# Designing a nanobody against a RelE/ParE family toxin

The target is a type II toxin-antitoxin system RelE/ParE family toxin from Ruminococcus flavefaciens.

Target sequence: MDIIYRSKNVEKQCRDLKKAQKDFASFGEKIIAKINLIESMNSFSDIMNYSPFHCHKLSGKLKDYWSIYVNGRKCSLRMIIAPVDDNGQIVASDYDFANTCKLLNIVLIEEVSNHYE

Starting nanobody, numbered sequentially: QVKLEESGGGLVQAGRSLRLSCAASEHDLSPFAMGWFRQAPGKERESVAVITLVRDKPSYADSVKGRFTISRDNAKKTLYLQMNSLKPEDTAVYYCAAIYAYNRNSVSWGQGTQVTVSS

A model of the two together, with the target as the first chain:
Amino acid sequence: MDIIYRSKNVEKQCRDLKKAQKDFASFGEKIIAKINLIESMNSFSDIMNYSPFHCHKLSGKLKDYWSIYVNGRKCSLRMIIAPVDDNGQIVASDYDFANTCKLLNIVLIEEVSNHYE
Amino acid sequence: QVKLEESGGGLVQAGRSLRLSCAASEHDLSPFAMGWFRQAPGKERESVAVITLVRDKPSYADSVKGRFTISRDNAKKTLYLQMNSLKPEDTAVYYCAAIYAYNRNSVSWGQGTQVTVSS
Repeated sequence: MDIIYRSKNVEKQCRDLKKAQKDFASFGEKIIAKINLIESMNSFSDIMNYSPFHCHKLSGKLKDYWSIYVNGRKCSLRMIIAPVDDNGQIVASDYDFANTCKLLNIVLIEEVSNHYE
Repeated sequence: QVKLEESGGGLVQAGRSLRLSCAASEHDLSPFAMGWFRQAPGKERESVAVITLVRDKPSYADSVKGRFTISRDNAKKTLYLQMNSLKPEDTAVYYCAAIYAYNRNSVSWGQGTQVTVSS
């Protein structure tokens, strides 16, 4: 998949090991590894179906965003992501999204944070 | 939002070339795409050329295909529009744009640079 980032800071947190370790300590390596895994996937459907991610839809201010785990359940660190179309629009999760997500090959990394937004 | 500053506009004879530049200020947010738009008097602003940053893939309005080329210089953080074989119909204010990925279009605009093509 192609990965886009909300900001230069988020991009460095996801791609530069020194920055990732500075901001997230030992979890920095896990962030880098998850980004590499996402790059190897074909569609947003693959993210949703990868059980270790615990991918789930968000609501409220983060409508049409999704959350994945950086580490297991006891770690509060999350990657906040969204599927993006070829026009740069975040794609809304509607009743047909299970089919639509198989065609979406761009993912936005909005933030890596402790999961309260 | 990023601050965008266009330059390189002016008065030019038909059939000649002009190169527009857009300098982007240092900015935290990363756009999905950058582009050039234009607005002629009494008309709506229209897309001229857009380049996606993730794929470095350009797209052009039909009216400028084969004459205009969008490009980026990553080292200088500058967007370019090379305009060849200019026509009087290309006369407009040209705007640099940064397009951000959101639920709806979010665009940061430059102030614009005037391009005037005389016969």

Every structure and binding effect described here is a computer prediction, not a measurement.

## CDR3 and the neighboring loops

What does P58T/N103T do, when the binder's Pro58 in CDR2 has no lasting contact and its Asn103 in CDR3 hydrogen-bonds to the target's Asp64? The candidate ranks higher and becomes the best design so far, the base for further mutations. Thr103 trades that bond for contact with the target's Ile90, while Thr58 stays off the interface. Threonine's methyl group may suit the nonpolar neighbor, but neither mutation is tested alone.

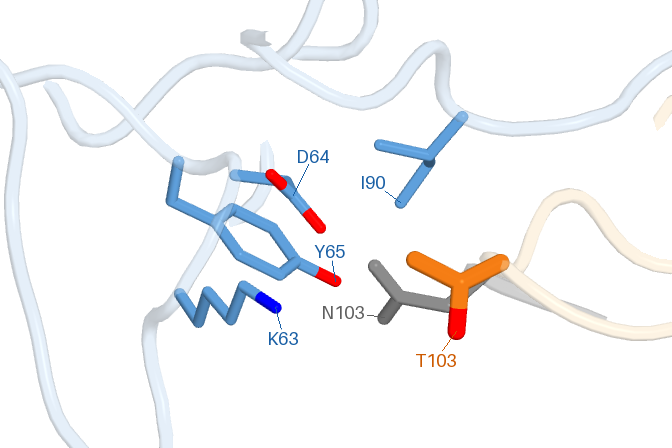
N103T near the target's Asp64 and Ile90, with the old side chain gray, the new one orange and target residues blue. Only one of the repeated predictions is pictured each time, with dashes for its possible hydrogen bonds; some don't hold up in repeat predictions, and the text doesn't count them.

The binder's Tyr102 rests against the target's Arg6 and pairs backbones with its Ile90, so what follows from Y102F? Predicted binding is sharply reduced. Phe102 pairs backbones with the target's Gly88 and Ile90 but leaves Arg6. The missing hydroxyl may matter, though the contacts do not show how.

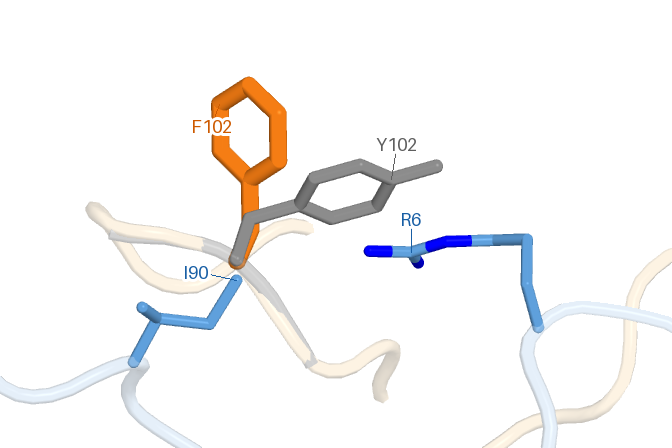
Y102F with the target's Arg6 and Ile90.

How does L29A/V54F/R55H/A101I fare? The binder's Leu29 (CDR1) touches the target's Arg6, which also bonds to the backbone of Ala101 (CDR3). In CDR2, Val54 touches the target's Asp2 and Ile4, and Arg55 forms a salt bridge with Asp2. The candidate ranks far lower. No reliable complex emerges, so the loss cannot be traced to one mutation.

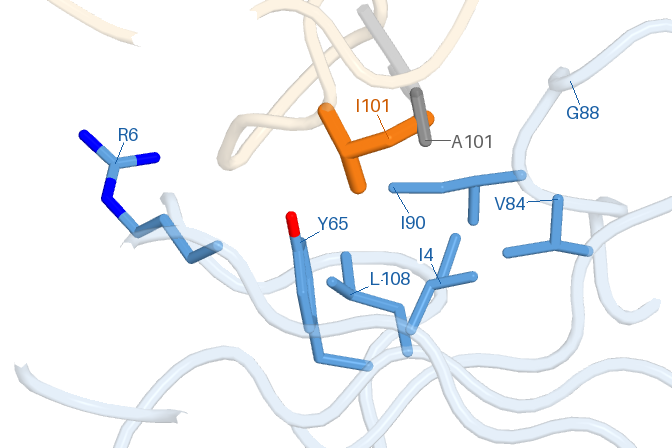
A101I among the target's Ile4, Arg6, Val84 and Ile90.

What if only the binder's Leu29 and Ala101, both partners of the target's Arg6, change through L29P/A101L? This scores far below the best design so far, again without a dependable binding mode. Proline may distort CDR1, or leucine may be too large for position 101.

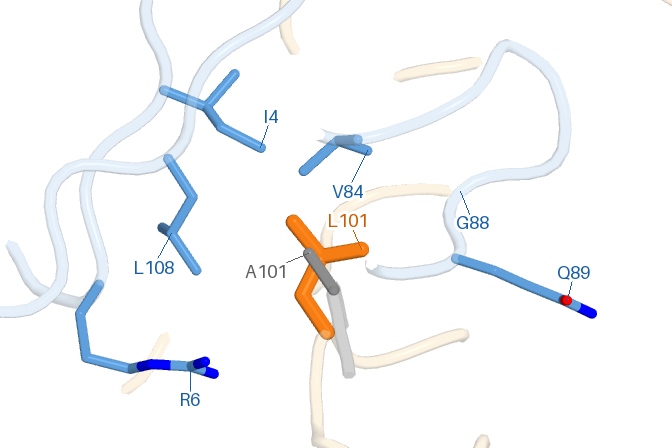
A101L near the target's Arg6, Val84 and Gly88.

## CDR1 and the target's Tyr5 to Glu11

The binder's Ser30 pairs backbones with the target's Arg6, touches its Ser7 and hydrogen-bonds to its Lys8 backbone. What comes of S30I? It is predicted to boost binding and is carried forward. Ile30 keeps the backbone pairing and lies across the target's Tyr5, Ser7, Lys8 and Glu11. Even charged residues have nonpolar stems, and covering them probably outweighs the lost hydrogen bond.

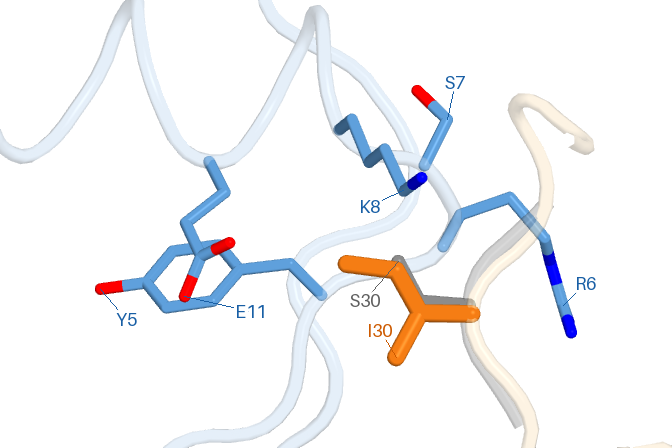
S30I beside the target's Tyr5, Ser7, Lys8 and Glu11.

Where does D28E/I30T/Y102D/T103G land? The binder's Asp28 bonds to the target's Lys8 and Asn9 backbones, Ile30 covers the Tyr5 patch, Tyr102 meets Arg6 and Ile90, and Thr103 only grazes Asp64 and Ile90. The candidate ranks much worse. Glu28 adds contact with the target's Ser7, but Thr30 keeps only its backbone pairing, and Asp102 and Gly103 hardly reach the target. Looser contact in both loops is a likely cause.

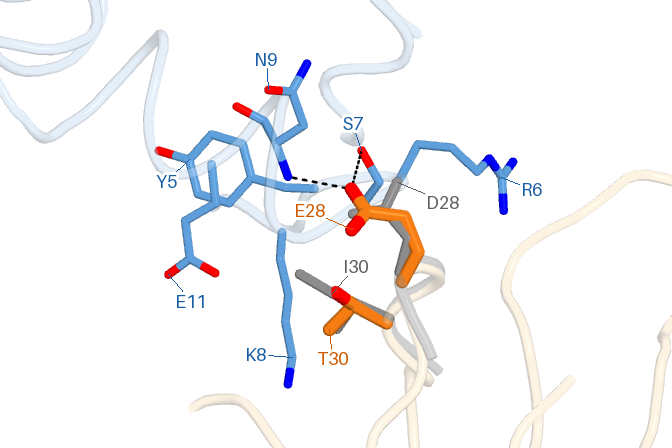
I30T and D28E along the target's Tyr5 to Asn9 and Glu11.

What about T52I/I99F/T103G/N105R, when the binder's Thr52 and Ile99 have no stable partner, Thr103 brushes the target's Asp64 and Ile90, and Asn105 brushes its Gln89? Predicted binding is reduced. Ile52 and Gly103 skim the target's Asp86 and Ile90, respectively, while Phe99 and Arg105 find no partner. The binder's Arg55 gains a salt bridge to Asp86, so the contacts leave the decline unexplained.

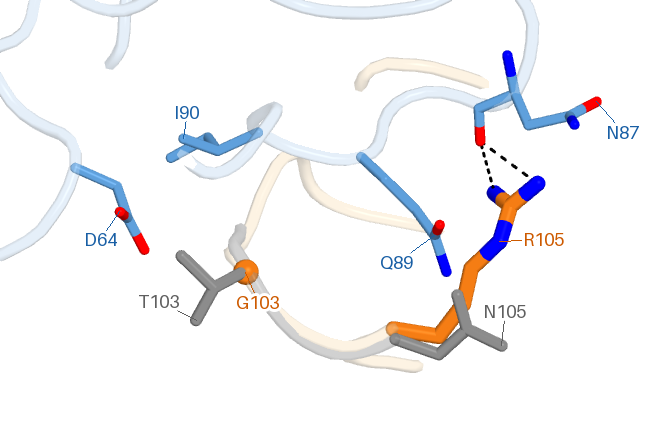
N105R and T103G with the target's Asp64, Asn87, Gln89 and Ile90.

The binder's Asp28 bonds to the target's Lys8 and Asn9, and Ala101 to its Arg6, so what is the effect of D28R/A101Y? The candidate ranks far lower, with no trustworthy complex. Arginine may be repelled by the target's Lys8, and tyrosine may crowd position 101.

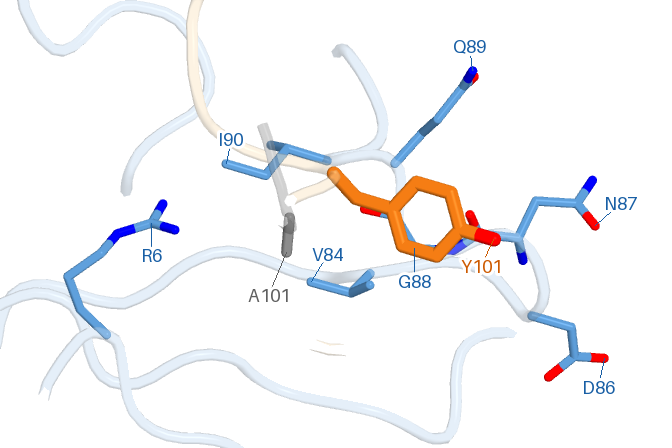
A101Y laid onto the earlier design's pose, near the target's Arg6, Val84 and Gly88.

How does D28E/T52I/Y102S/S106D compare? The binder's Asp28 holds the target's Lys8 and Asn9, Tyr102 meets its Arg6 and Ile90, and Thr52 and Ser106 lack steady partners. The candidate ranks better, and all four mutations are kept. Glu28 adds contact with the target's Ser7 and Lys8, Ser102 pairs backbones with Gly88 and Ile90, Ile52 skims Asp86, and Asp106 stays clear.

The binder's Arg55 also gains bonds to the target's Asp86 and Asn105, and Phe32 reaches its Ile106. The benefit may be shared, and it comes even though position 102 no longer touches Arg6.

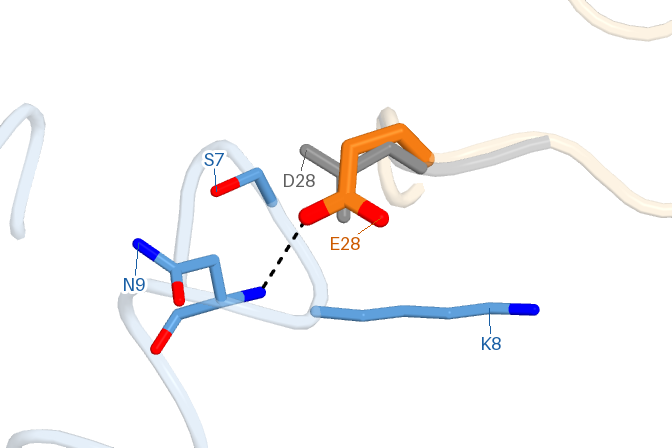
D28E beside the target's Ser7, Lys8 and Asn9.

## The binder's positions 28 to 32

In CDR1, Ile30 covers the target's Tyr5 patch, and Phe32 sits among its Val84, Asp86, Asn87, Gly88 and Ile106. What does I30V/F32V bring? It is predicted to diminish binding. Val30 loses the target's Tyr5 and Glu11, and Val32 touches only Ile4 and Gly88. The smaller side chains probably underfill their sites.

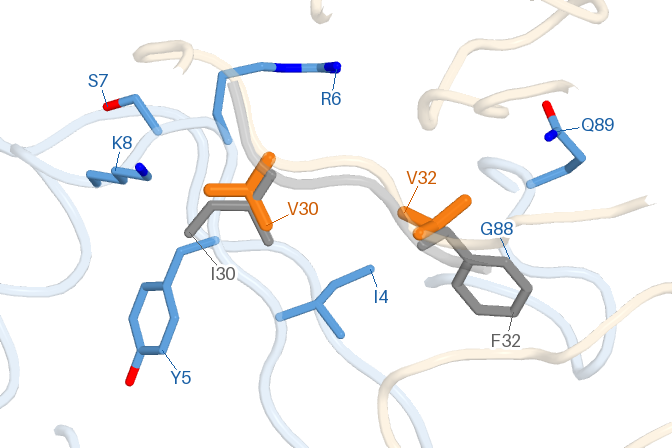
I30V and F32V near the target's Ile4, Tyr5, Lys8 and Gly88.

What happens with E28H/I30Y/F32L/V54W, which replaces the binder's contacts with the target's Ser7 to Asn9, Tyr5 patch, Val84 site and Asp2/Ile4 strand, respectively? The candidate scores far below the best design so far. The nanobody repositions: His28 loses its hydrogen bonds, Tyr30 leaves the target's Tyr5 and Glu11, Leu32 moves to Ile90 and Leu108, and Trp54 meets Ile4 and Ile106. The binder's Glu26 also loses its salt bridge to Lys8. These shapes may not fit the original arrangement.

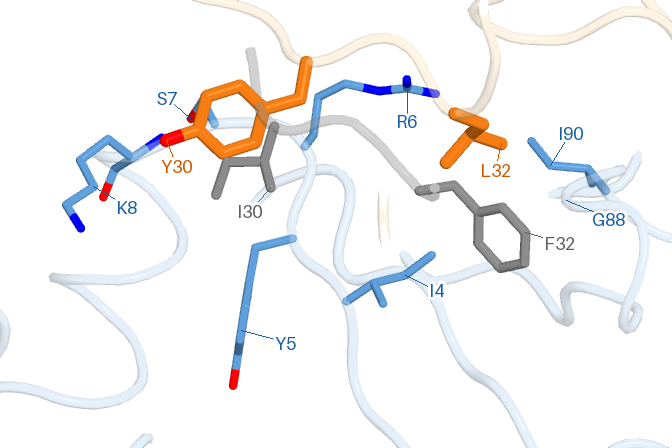
I30Y and F32L with the target's Ile4, Arg6, Gly88 and Ile90.

Consider E28D/I30R/I52T/S102Y, where Glu28 touches the target's Ser7 and Lys8, Ile30 its Tyr5 patch, Ile52 just reaches Asp86, and Ser102 pairs with Gly88 and Ile90. How does it rank? It ranks much lower. Arg30 forms a salt bridge with the target's Glu11 but leaves Tyr5. The three reversions drop the Glu28 packing, the Asp86 contact and the Ile90 pairing, and the new charge pair apparently cannot compensate.

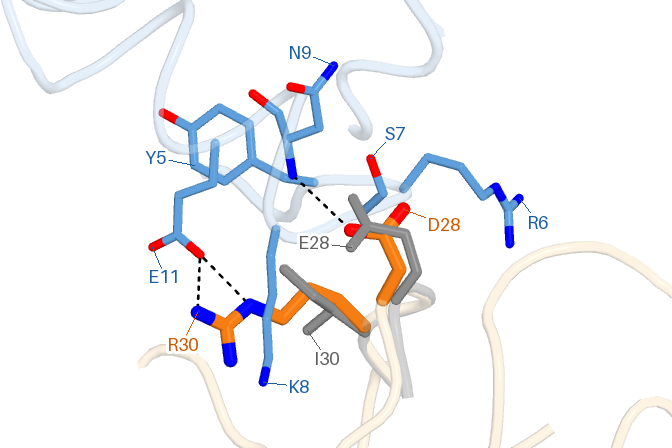
I30R and E28D near the target's Tyr5, Lys8 and Glu11.

And E28Y/I30E, at the binder residues that meet the target's Ser7 to Asn9 and its Tyr5 patch? Predicted binding is greatly reduced. Tyr28 retains only its backbone pairing with the target's Lys8. Glu30 leaves Tyr5 and sits near the target's Glu11, where like charges probably repel.

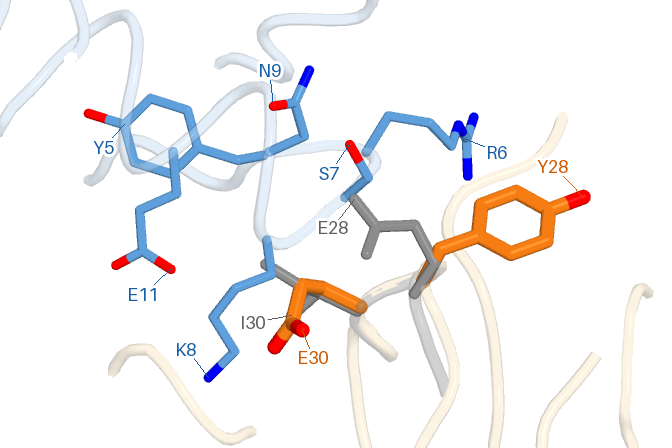
I30E and E28Y near the target's Lys8, Asn9 and Glu11.

## CDR3 and CDR1 around the target's Val84 to Ile90

The binder's Ala101 bonds to the target's Arg6 and touches its Val84, while Arg104 grazes its Gln89. What does A101S/R104Y do? The candidate ranks far worse. Neither new residue holds a contact, and the binder's Phe32 loses the target's Val84 and Asp86. Even a small polar group may be unwelcome at 101, though Tyr104 could contribute.

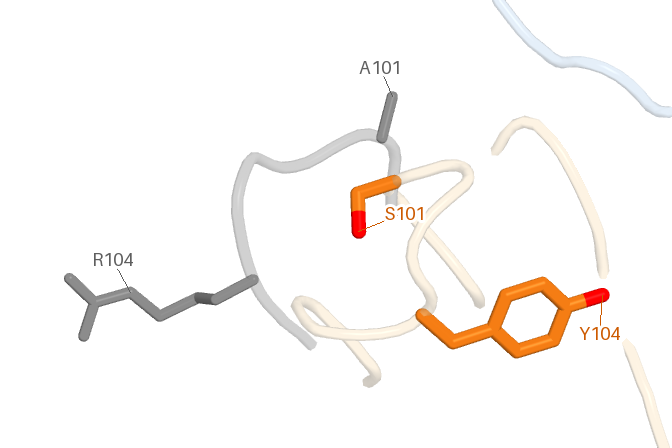
A101S and R104Y, with the old binder laid onto the new pose and no target residue close enough to draw.

What follows from I30L/I52R/S102I/T103L, given that Ile30 covers the target's Tyr5 patch, Ile52 skims its Asp86, Ser102 pairs with Gly88 and Ile90, and Thr103 touches Ile90? The set is predicted to diminish binding greatly. Leu30 and Leu103 keep their predecessors' partners, but Ile102 loses Gly88. Arg52 forms a salt bridge with the target's Asp86, while the binder's Arg55 loses Asp86, Asn105 and Ile106. The two arginines may compete.

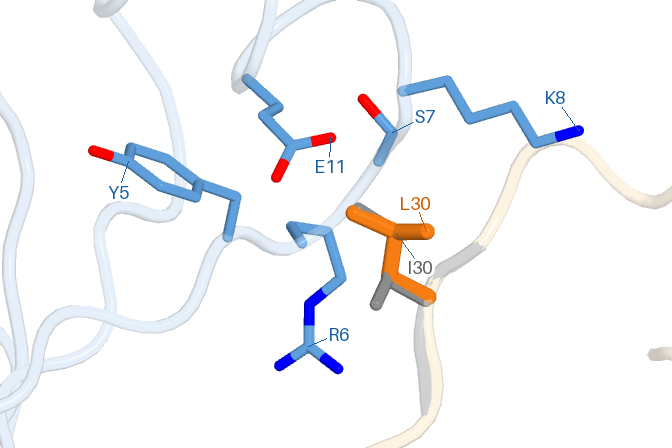
I30L beside the target's Tyr5, Ser7, Lys8 and Glu11.

How about H27F/I30R/F32L/S102F? The backbone of the binder's His27 bonds to the target's Lys8, Ile30 and Phe32 fill the Tyr5 and Val84 sites, and Ser102 pairs with Gly88 and Ile90. The candidate ranks far lower. The nanobody settles differently, with Phe27 detached, Leu32 away from Val84 and Phe102 without its backbone bonds. Arg30 again bridges to the target's Glu11, but the lost backbone bonds probably matter more.

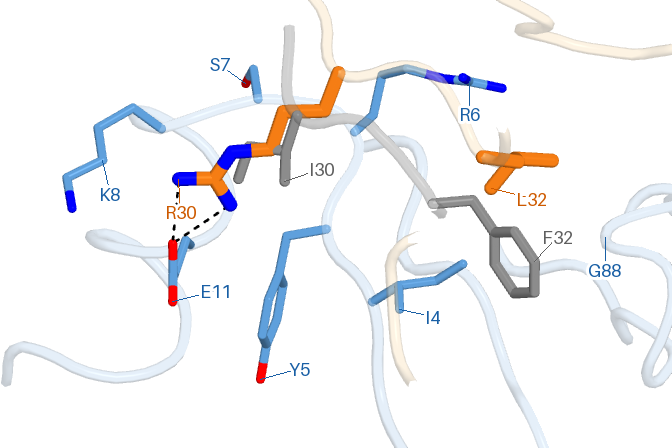
I30R and F32L with the target's Ile4, Glu11 and Gly88.

The binder's Arg104 only brushes the target's Gln89, so what does R104L change? Predicted binding is essentially unchanged, and the mutation is not kept. Leu104 brushes the same residue, suggesting that the charge here contributes little.

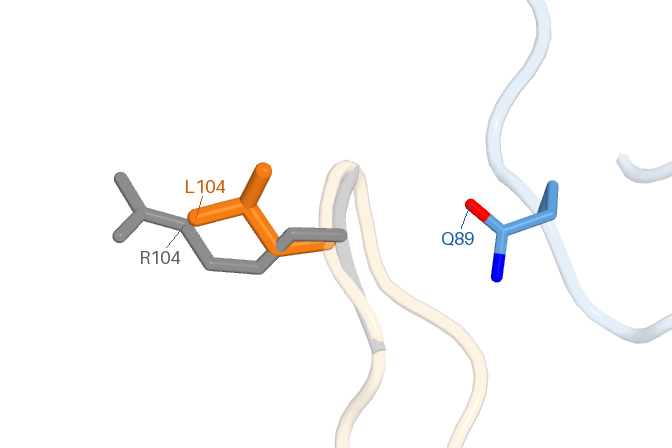
R104L near the target's Gln89.

What is the result of L29W/F32H, with the binder's Leu29 against the target's Arg6 and Phe32 in its Val84 site? The candidate scores far below the best design so far. Trp29 still touches Arg6, but His32 keeps only the target's Gly88, adding a hydrogen bond to its backbone. The polar ring probably fills this site poorly, although tryptophan's bulk may also cost something.

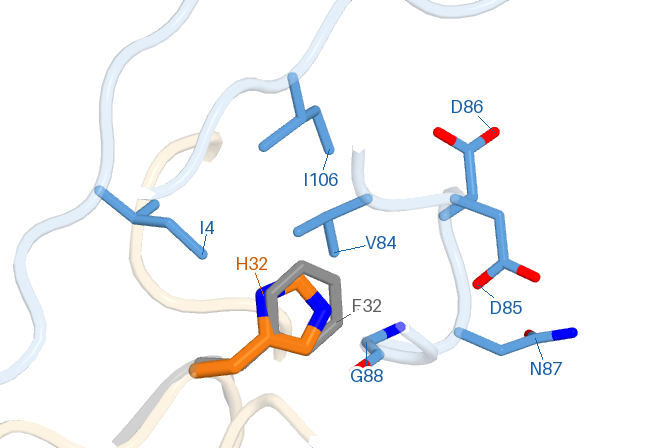
F32H among the target's Val84, Asp86, Gly88 and Ile106.

## What this target wants

The best design overall carries D28E/S30I/T52I/P58T/Y102S/N103T/S106D and ranks far higher than the start, with a confidently predicted interface.

Final sequence: QVKLEESGGGLVQAGRSLRLSCAASEHELIPFAMGWFRQAPGKERESVAVIILVRDKTSYADSVKGRFTISRDNAKKTLYLQMNSLKPEDTAVYYCAAIYASTRNDVSWGQGTQVTVSS

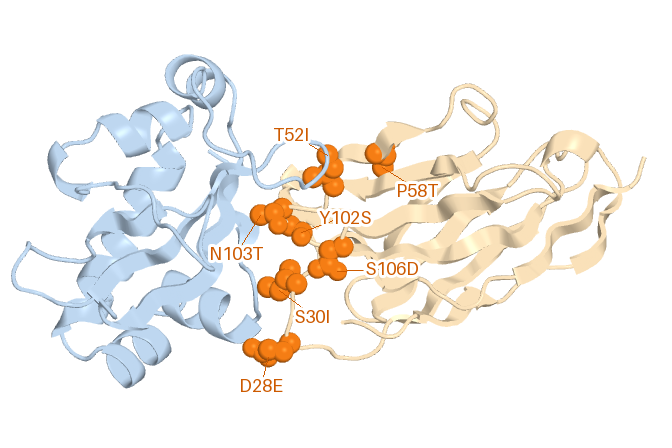
The final complex, with the target pale blue, the binder pale orange and side chains that differ from the start as orange spheres.

The predictions favor a CDR1 that hydrogen-bonds along the target's Arg6 to Asn9, with acidic Glu26 and Glu28 near Lys8 and Leu29 against Arg6. Nonpolar Ile30 across the target's Tyr5 patch is the only gain shown by a single mutation. The other preferences rest largely on combined changes.

They also favor the binder's aromatic Phe32 by the target's Val84, compact Val54 by Ile4, and positive Arg55 between Asp2 and Asp86. In CDR3, they favor tiny Ala101, Ser102 pairing backbones with the target's Gly88 and Ile90, and Thr103 against Ile90, while position 104 tolerates leucine.

The changes to avoid, by these predictions, are charge at binder position 30, smaller or polar residues at 32, anything larger than alanine at 101 and phenylalanine at 102. A new salt bridge is not expected to repay lost packing and backbone bonds.